The target is a DUF4160 domain-containing protein from Sulfobacillus thermosulfidooxidans, or possibly one domain of it. Our binder, a nanobody, sits where a target loop runs alongside a helical surface.

Target sequence: MPKIAEWGRIRIYMYYPPKEHPPCHIHIKGIGCEVSVDFLGNILKGISICFSTSEWKNVMNWINNHQKELQENCTRAQNHRNLNSIPYP

Starting nanobody: QVQLVESGGGLVQAGDSLRLSCAASGRISDNYIMAWFRQAPGKEREFVAAIMWSSDFSYYADSVRGRFTISKDNAKNTVNLRMNSLKSEDTAIYYCAAMRFNGYGRSYYADSYDYWGQGTQVTVSS

Predicted complex (target, then binder):
């Protein structure tokens, strides 16, 4: 499971298919927390409250700032290519 | 501060295609989500499709996935909905909507959208 970003306690992962369903999404992991979100910020699984308010806001801002890189990684994942690391912030 | 105007609605037959357009006046920044909602008589507005203004990422309600395509033209400041294989249950007023990406998600919910057009009627006859 490739890690595409990290900062502080936050680790962000994108899965390879074969059975990844639309839409493109990422997994946000912390200590005892895991939430998956799409690139519109909608929560697909998990509950964001297990992250602090500022941690969650930083993740959402990061998603907004890196839309193009996230889309490229989703395309790469669908084509079974190595994923690019995405910087923080 | 953003004003949205839909066009392209009309009366069509089942199986036909139709293209809706939403023109925005005012600045659309990269952090906007643009969406289409629809409302049939006697029903609540329901989500149809959304697109991130800064990318081509898009999402569709299950009822339209595979038949409808949302797209955008940043240069023309427009969002479009191409509707193929129309069914009578697609009959509704279609609304263009916009929200800022705000860190809370909820782009599938009408209450999250700050700006709305006046709507364009689509009627699909059998």
């Amino acid at each position: 499971m490739p890690k595409i970003a990290e900062w502080g306690r936050i680790r962000i992962y994108m899965y390879y298919p074969p059975k990844e369903h639309p839409p493109c999404h990422i997994h946000i992991k912390g200590i005892g927390c895991e939430v998956s979100v799409d690139f519109l910020g909608n929560i697909l699984k998990g509950i964001s409250i297990c992250f602090s308010t500022s941690e969650w806001k930083n993740v959402m801002n990061w998603i907004n700032n890196h839309q193009k890189e996230l889309q490229e990684n989703c395309t790469r994942a669908q084509n079974h290519r190595n994923l690019n690391s995405i910087p923080y912030p | 501060q953003v004003q949205l105007v839909e066009s392209g609605g009309g009366l069509v037959q089942a199986g036909d295609s139709l293209r809706l357009s939403c023109a925005a006046s005012g600045r659309i920044s990269d952090n906007y989500i643009m969406a289409w909602f629809r409302q049939a008589p006697g029903k609540e507005r329901e989500f149809v499709a959304a697109i991130m203004w800064s990318s081509d990422f898009s999402y569709y309600a299950d009822s339209v996935r595979g038949r409808f395509t949302i797209s955008k033209d940043n240069a023309k400041n427009t969002v479009n909905l191409r509707m193929n294989s129309l069914k009578s249950e697609d009959t509704a007023i279609y609304y263009c909507a916009a929200m800022r990406f705000n860190g809370y998600g909820r782009s599938y919910y009408a209450d999250s959208y700050d700006y709305w057009g006046q709507g364009t009627q689509v009627t699909v006859s059998s």

Numbering runs sequentially along each chain, without an antibody scheme. The target loop presents Asp38, Phe39, Leu40 and Asn42, and the helical surface adds Trp56, Met60, Asn64 and Gln67. Every structure and binding outcome here is computed rather than measured. Each step mutates the parent sequence, the best nanobody so far.

## Step 1: Phe57Leu

Phe57, in CDR2, rests on target Phe39 and Leu40. According to the structural model, Phe57Leu leaves binding about the same, so the parent stays. Leucine touches target Cys24 and Phe39, suggesting that the ring is dispensable.

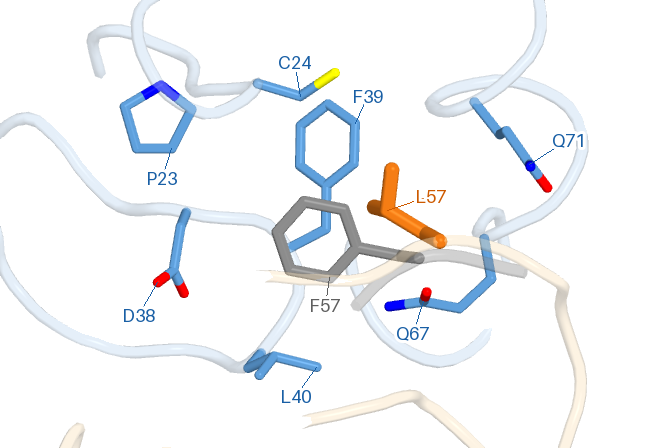
Phe57Leu near target Cys24, Phe39 and Leu40, with the old side chain gray, the new one orange and target residues blue. Here and below, any dashes link polar atoms that lie close in one sampled model; the text follows the consensus of the predictions, so the two can differ.

## Step 2: Gly103Ile

Gly103, in CDR3, hydrogen-bonds through its backbone to target Trp56. Gly103Ile is expected to improve binding and is carried forward. Isoleucine keeps that bond and lies against target Lys57 and Met60, probably covering nonpolar surface that glycine leaves bare.

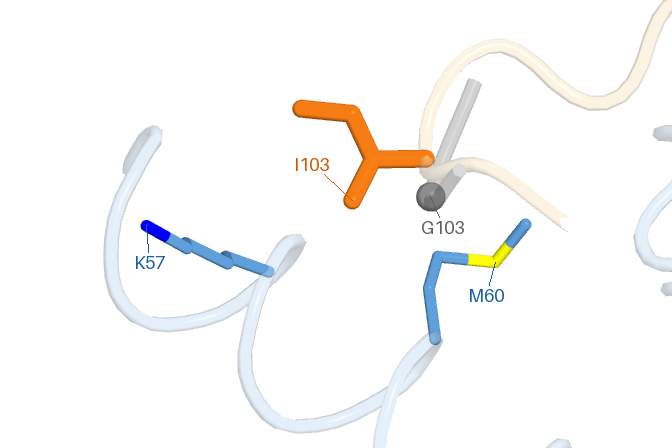
Gly103Ile beside target Lys57 and Met60.

## Step 3: Ile33Leu/Ile51Leu/Ile103Leu/Tyr108His

Ile33 in CDR1 touches target Leu40, Ile51 in CDR2 has no steady partner, and Ile103 covers target Lys57 and Met60. Tyr108 in CDR3 hydrogen-bonds to target Asp38 and leans on Asn42. Against the parent sequence, this set likely loses heavily on binding and is dropped. The model cannot place the nanobody reliably, and no single mutation can be blamed.

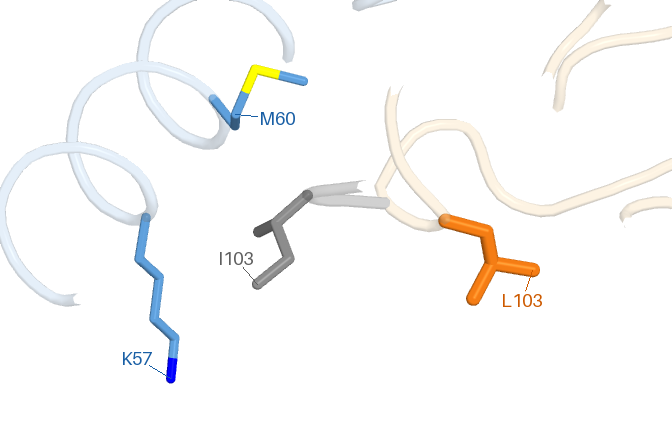
Ile103Leu overlaid on the parent's pose, with target Lys57 and Met60.

## Step 4: Tyr108Asp

Now Tyr108, the partner of target Asp38 and Asn42, changes alone. The predicted call for Tyr108Asp is sharply reduced binding, so tyrosine stays. No dependable pose emerges; aspartate probably falls short of the loop and may be repelled by target Asp38.

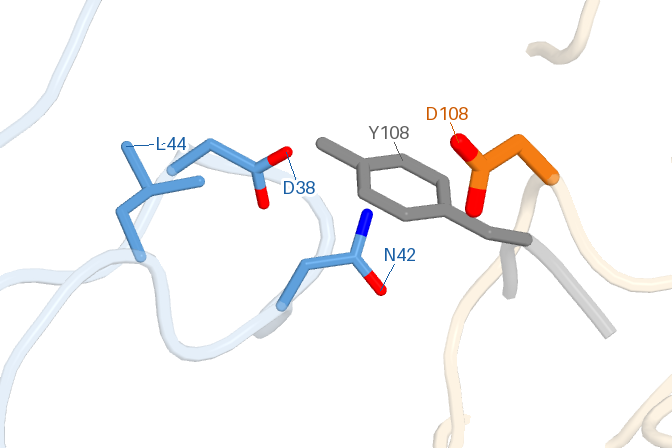
Tyr108Asp with target Asp38, Asn42 and Leu44.

## Step 5: Ser29Pro/Met52Arg/Phe57Leu/Asn102Lys

Ser29 in CDR1 makes no steady contact, and Asn102 in CDR3 only grazes target Met60. In CDR2, Met52 lies on target Leu40 and Gln67, and Phe57 on target Cys24, Phe39 and Leu40. According to the model, these mutations greatly increase binding, and all four enter the parent sequence.

Arg52 hydrogen-bonds to both the backbone and side chain of target Asn64 while still touching Gln67. Leu57 trades target Leu40 for Gln71, and binder Tyr59 gains bonds to the target backbone at Cys24 and Phe39. Pro29 and Lys102 have no steady partners. Arginine's reach and hydrogen-bond donors offer a plausible explanation, though this step cannot apportion credit.

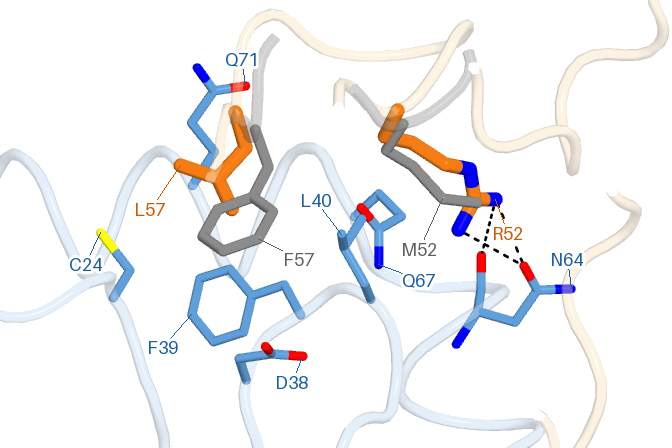
Phe57Leu and Met52Arg with target Phe39, Asn64, Gln67 and Gln71.

## Step 6: Asp56Pro

Asp56, in CDR2, just brushes target Gln71. Asp56Pro is expected to improve binding and is kept. Proline settles against that glutamine and binder Phe101 regains target Ile63, although Tyr59 loses its two bonds to the target backbone. Closer packing or a stiffer loop may account for the gain.

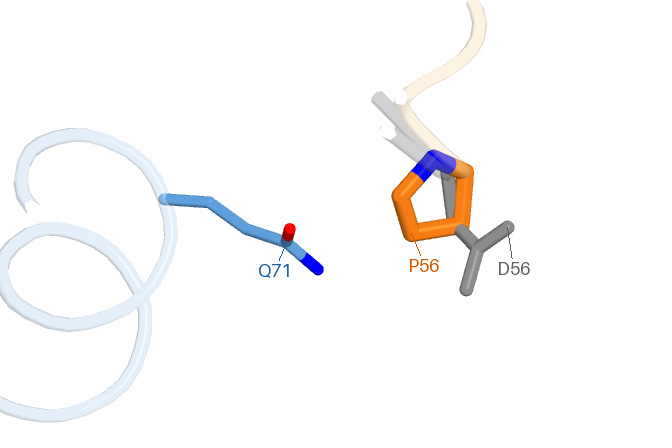
Asp56Pro beside target Gln71.

## Step 7: Ile103Glu

Ile103 covers target Lys57 and Met60. Against the parent sequence, Ile103Glu likely loses by a wide margin and is discarded. Glutamate keeps the same contacts, while binder Arg52 loses its bond to the target Asn64 backbone. Burying a charge against methionine probably costs more than the nearby lysine repays.

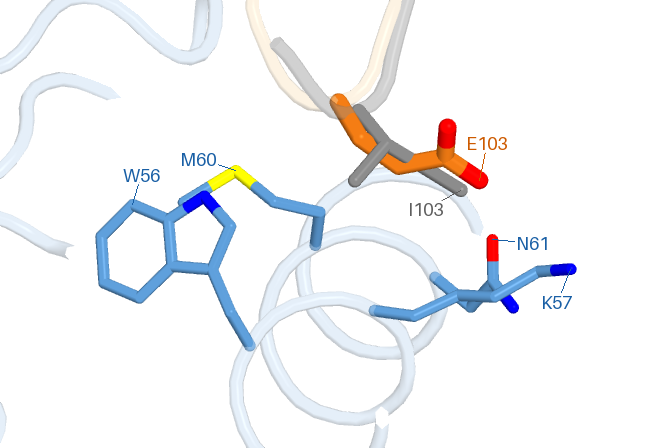
Ile103Glu with target Trp56, Lys57, Met60 and Asn61.

## Step 8: Tyr108Ser

Tyr108 spans target Asp38 and Asn42. The prediction for Tyr108Ser is much weaker binding, and the parent stands. The complex has no reliable pose, suggesting that a hydroxyl is not enough without the ring's reach and packing.

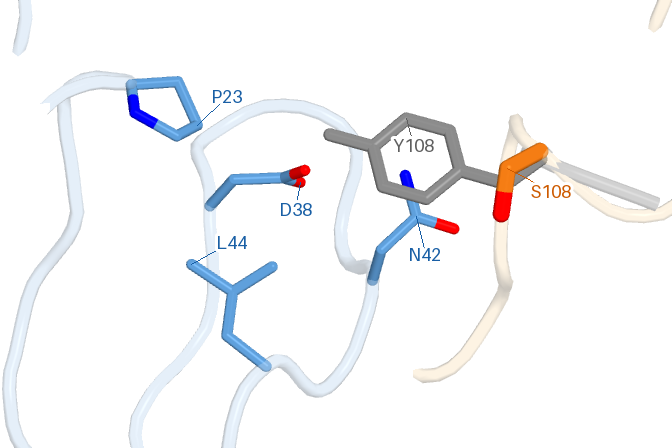
Tyr108Ser overlaid on the parent's pose, with target Pro23, Asp38 and Asn42.

## Step 9: Tyr59Leu

Tyr59, in CDR2, lies across target Pro23, Asp38 and Leu40. In the structural model, Tyr59Leu greatly decreases binding, so it is dropped. Placement becomes uncertain, perhaps because branched leucine cannot reproduce the ring's flat surface.

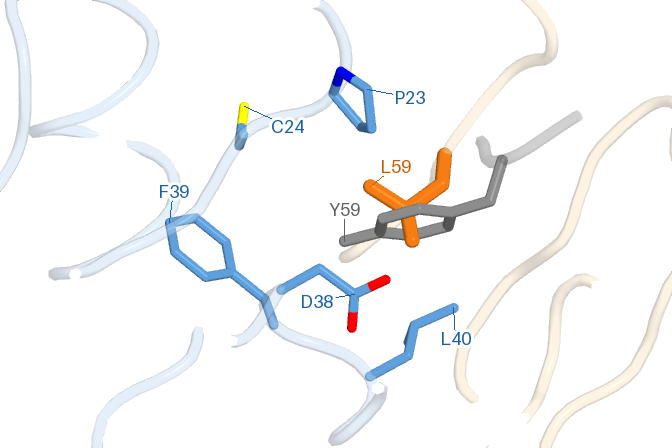
Tyr59Leu with target Pro23, Asp38 and Leu40.

## Step 10: Tyr59Phe

This mutation removes only the hydroxyl from the ring that touches target Pro23, Asp38 and Leu40. Tyr59Phe is expected to weaken binding severely and is not kept. All three contacts survive, though binder Arg52 and Phe101 each lose one. The hydroxyl seems to matter, but Tyr59 makes no hydrogen bond to the target in the parent, so the contacts do not explain why.

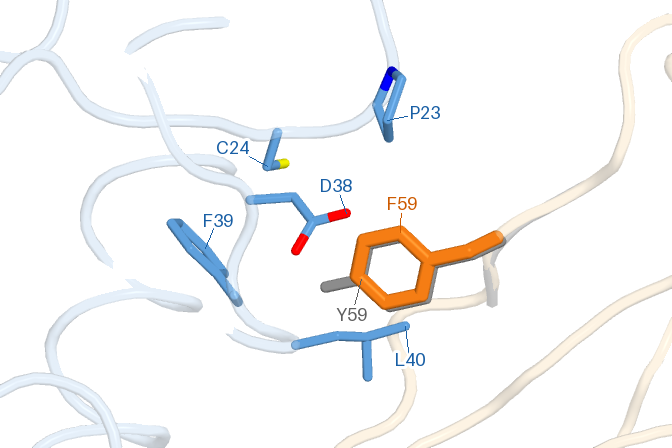
Tyr59Phe with target Pro23, Cys24, Asp38, Phe39 and Leu40.

## Step 11: Arg106Gln

Arg106, in CDR3, only skims target Asn42. Against the parent sequence, Arg106Gln likely loses badly on binding, so arginine stays. Glutamine bonds to the backbone of target Ile43, but binder Pro56 and Leu57 both leave target Gln71. The new bond may come at the expense of packing elsewhere.

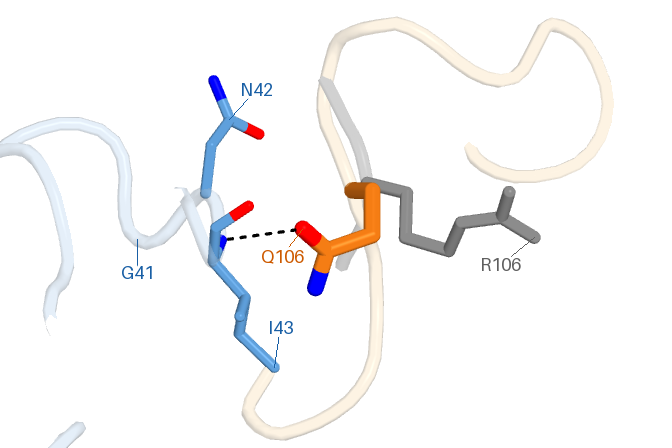
Arg106Gln with target Gly41, Asn42 and Ile43.

## Step 12: Ile33Val/Phe101Tyr/Tyr104Pro/Tyr108Asn

Phe101, in CDR3, nestles among target Leu40, Gly41, Met60, Ile63 and Asn64. Ile33 touches target Leu40, Tyr104 touches target Trp56, and Tyr108 holds target Asp38 and Asn42. The predicted call is greatly reduced binding, and the set is dropped. With four contacting residues changed and no trustworthy pose, their effects cannot be separated.

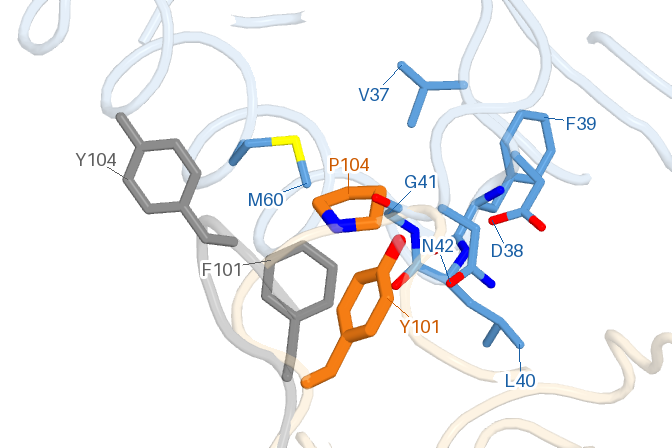
Phe101Tyr and Tyr104Pro overlaid on the parent's pose, with target Leu40, Gly41 and Met60.

## Step 13: Ile103Gly

This reversion removes the side chain lying on target Lys57 and Met60. According to the model, Ile103Gly sharply decreases binding, so isoleucine remains. The nanobody shifts, and the Gly103 backbone bonds to target Ile43 instead of Trp56. Isoleucine therefore seems to help anchor CDR3 on the helix.

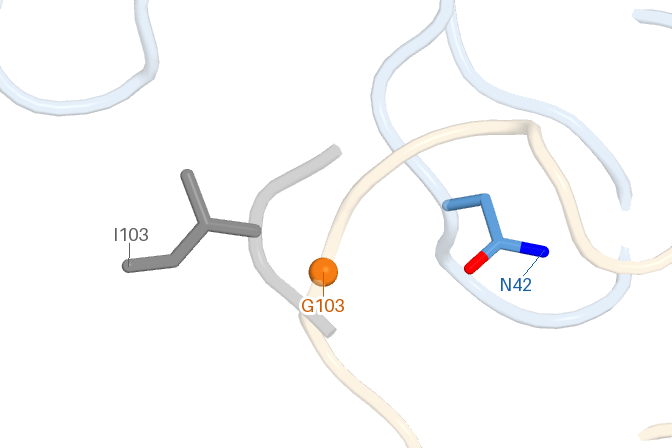
Ile103Gly near target Asn42, with the parent overlaid on the variant's pose.

## Step 14: Arg52Met/Pro56Arg/Tyr104Phe/Tyr108Asp

Arg52 engages target Asn64 and Gln67, Pro56 meets target Gln71, Tyr104 meets target Trp56, and Tyr108 holds target Asp38 and Asn42. The combination is expected to weaken binding greatly and is discarded. No credible pose remains. Tyr108Asp had that effect alone, so we learn little about the other three.

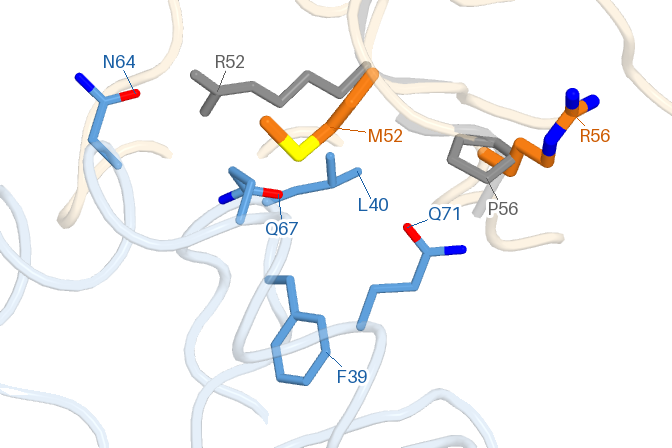
Arg52Met and Pro56Arg overlaid on the parent's pose, with target Asn64, Gln67 and Gln71.

## Step 15: Phe101Glu

Phe101 bridges the target's loop at Leu40 and its helix at Met60 and Ile63. Against the parent sequence, Phe101Glu likely loses heavily and is dropped. The model finds no convincing placement, probably because a carboxylate suits this largely nonpolar pocket poorly.

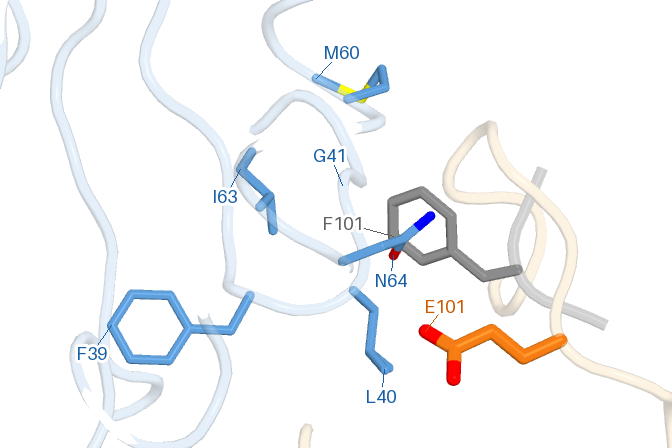
Phe101Glu with target Leu40, Met60, Ile63 and Asn64.

## Step 16: Arg52Met

Arg52 bonds twice to target Asn64 and touches Gln67. The prediction for Arg52Met alone is much reduced binding, so arginine stays. Methionine rests on target Leu40 and Gln67 but makes neither bond, which supports arginine as a contributor to the gain in step 5.

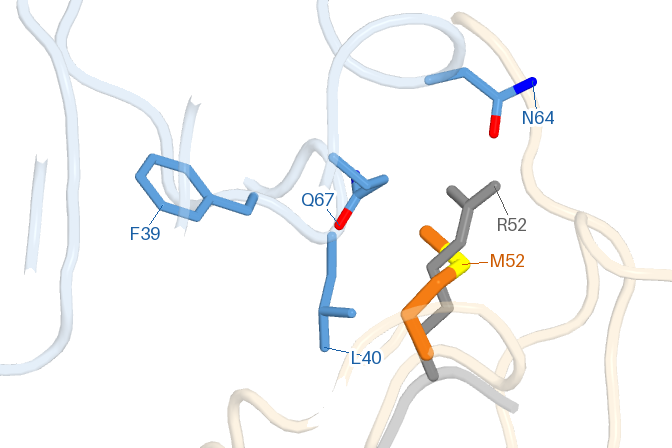
Arg52Met with target Leu40, Asn64 and Gln67.

## Step 17: Ser107Asn

Ser107, in CDR3, hydrogen-bonds to target Asn42 through both backbone and side chain. According to the model, Ser107Asn greatly decreases binding, and serine is retained. The pose becomes unreliable; asparagine may be too bulky for this close pairing.

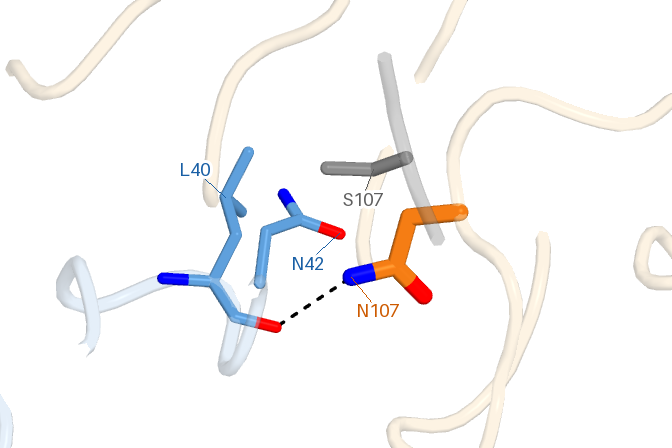
Ser107Asn with target Leu40 and Asn42.

## What the target wants

The best design carries Ser29Pro/Met52Arg/Asp56Pro/Phe57Leu/Asn102Lys/Gly103Ile and is predicted to bind far better than the start.

Final nanobody: QVQLVESGGGLVQAGDSLRLSCAASGRIPDNYIMAWFRQAPGKEREFVAAIRWSSPLSYYADSVRGRFTISKDNAKNTVNLRMNSLKSEDTAIYYCAAMRFKIYGRSYYADSYDYWGQGTQVTVSS

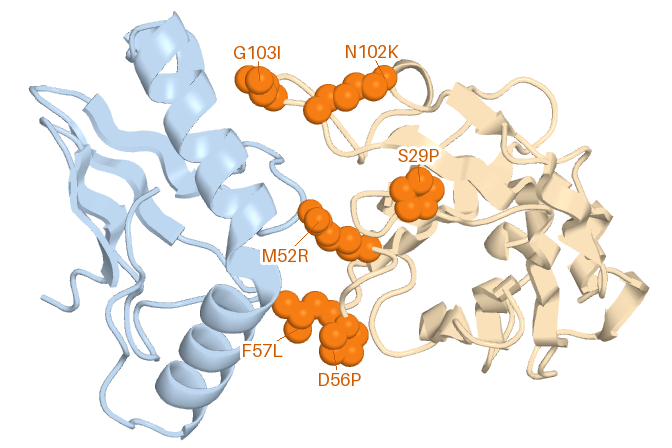
The final complex, with the target pale blue, the binder pale orange and side chains that differ from the start as orange spheres.

The predictions favor a nonpolar center, with binder Phe101 between the target's loop and helix and Ile103 against target Lys57 and Met60. Further along the helix, they favor the long hydrogen-bond donor Arg52 facing target Asn64, and Pro56 against target Gln71. On the loop side they prefer tyrosines at binder positions 59 and 108, a small serine at 107 for target Asn42, and arginine over glutamine at 106. Binder position 57 accepts leucine or phenylalanine, while Pro29 and Lys102 are never tested alone.

The models argue against acidic residues at binder positions 101, 103 and 108, against trimming Tyr59, Ile103 or Tyr108, and against enlarging Ser107.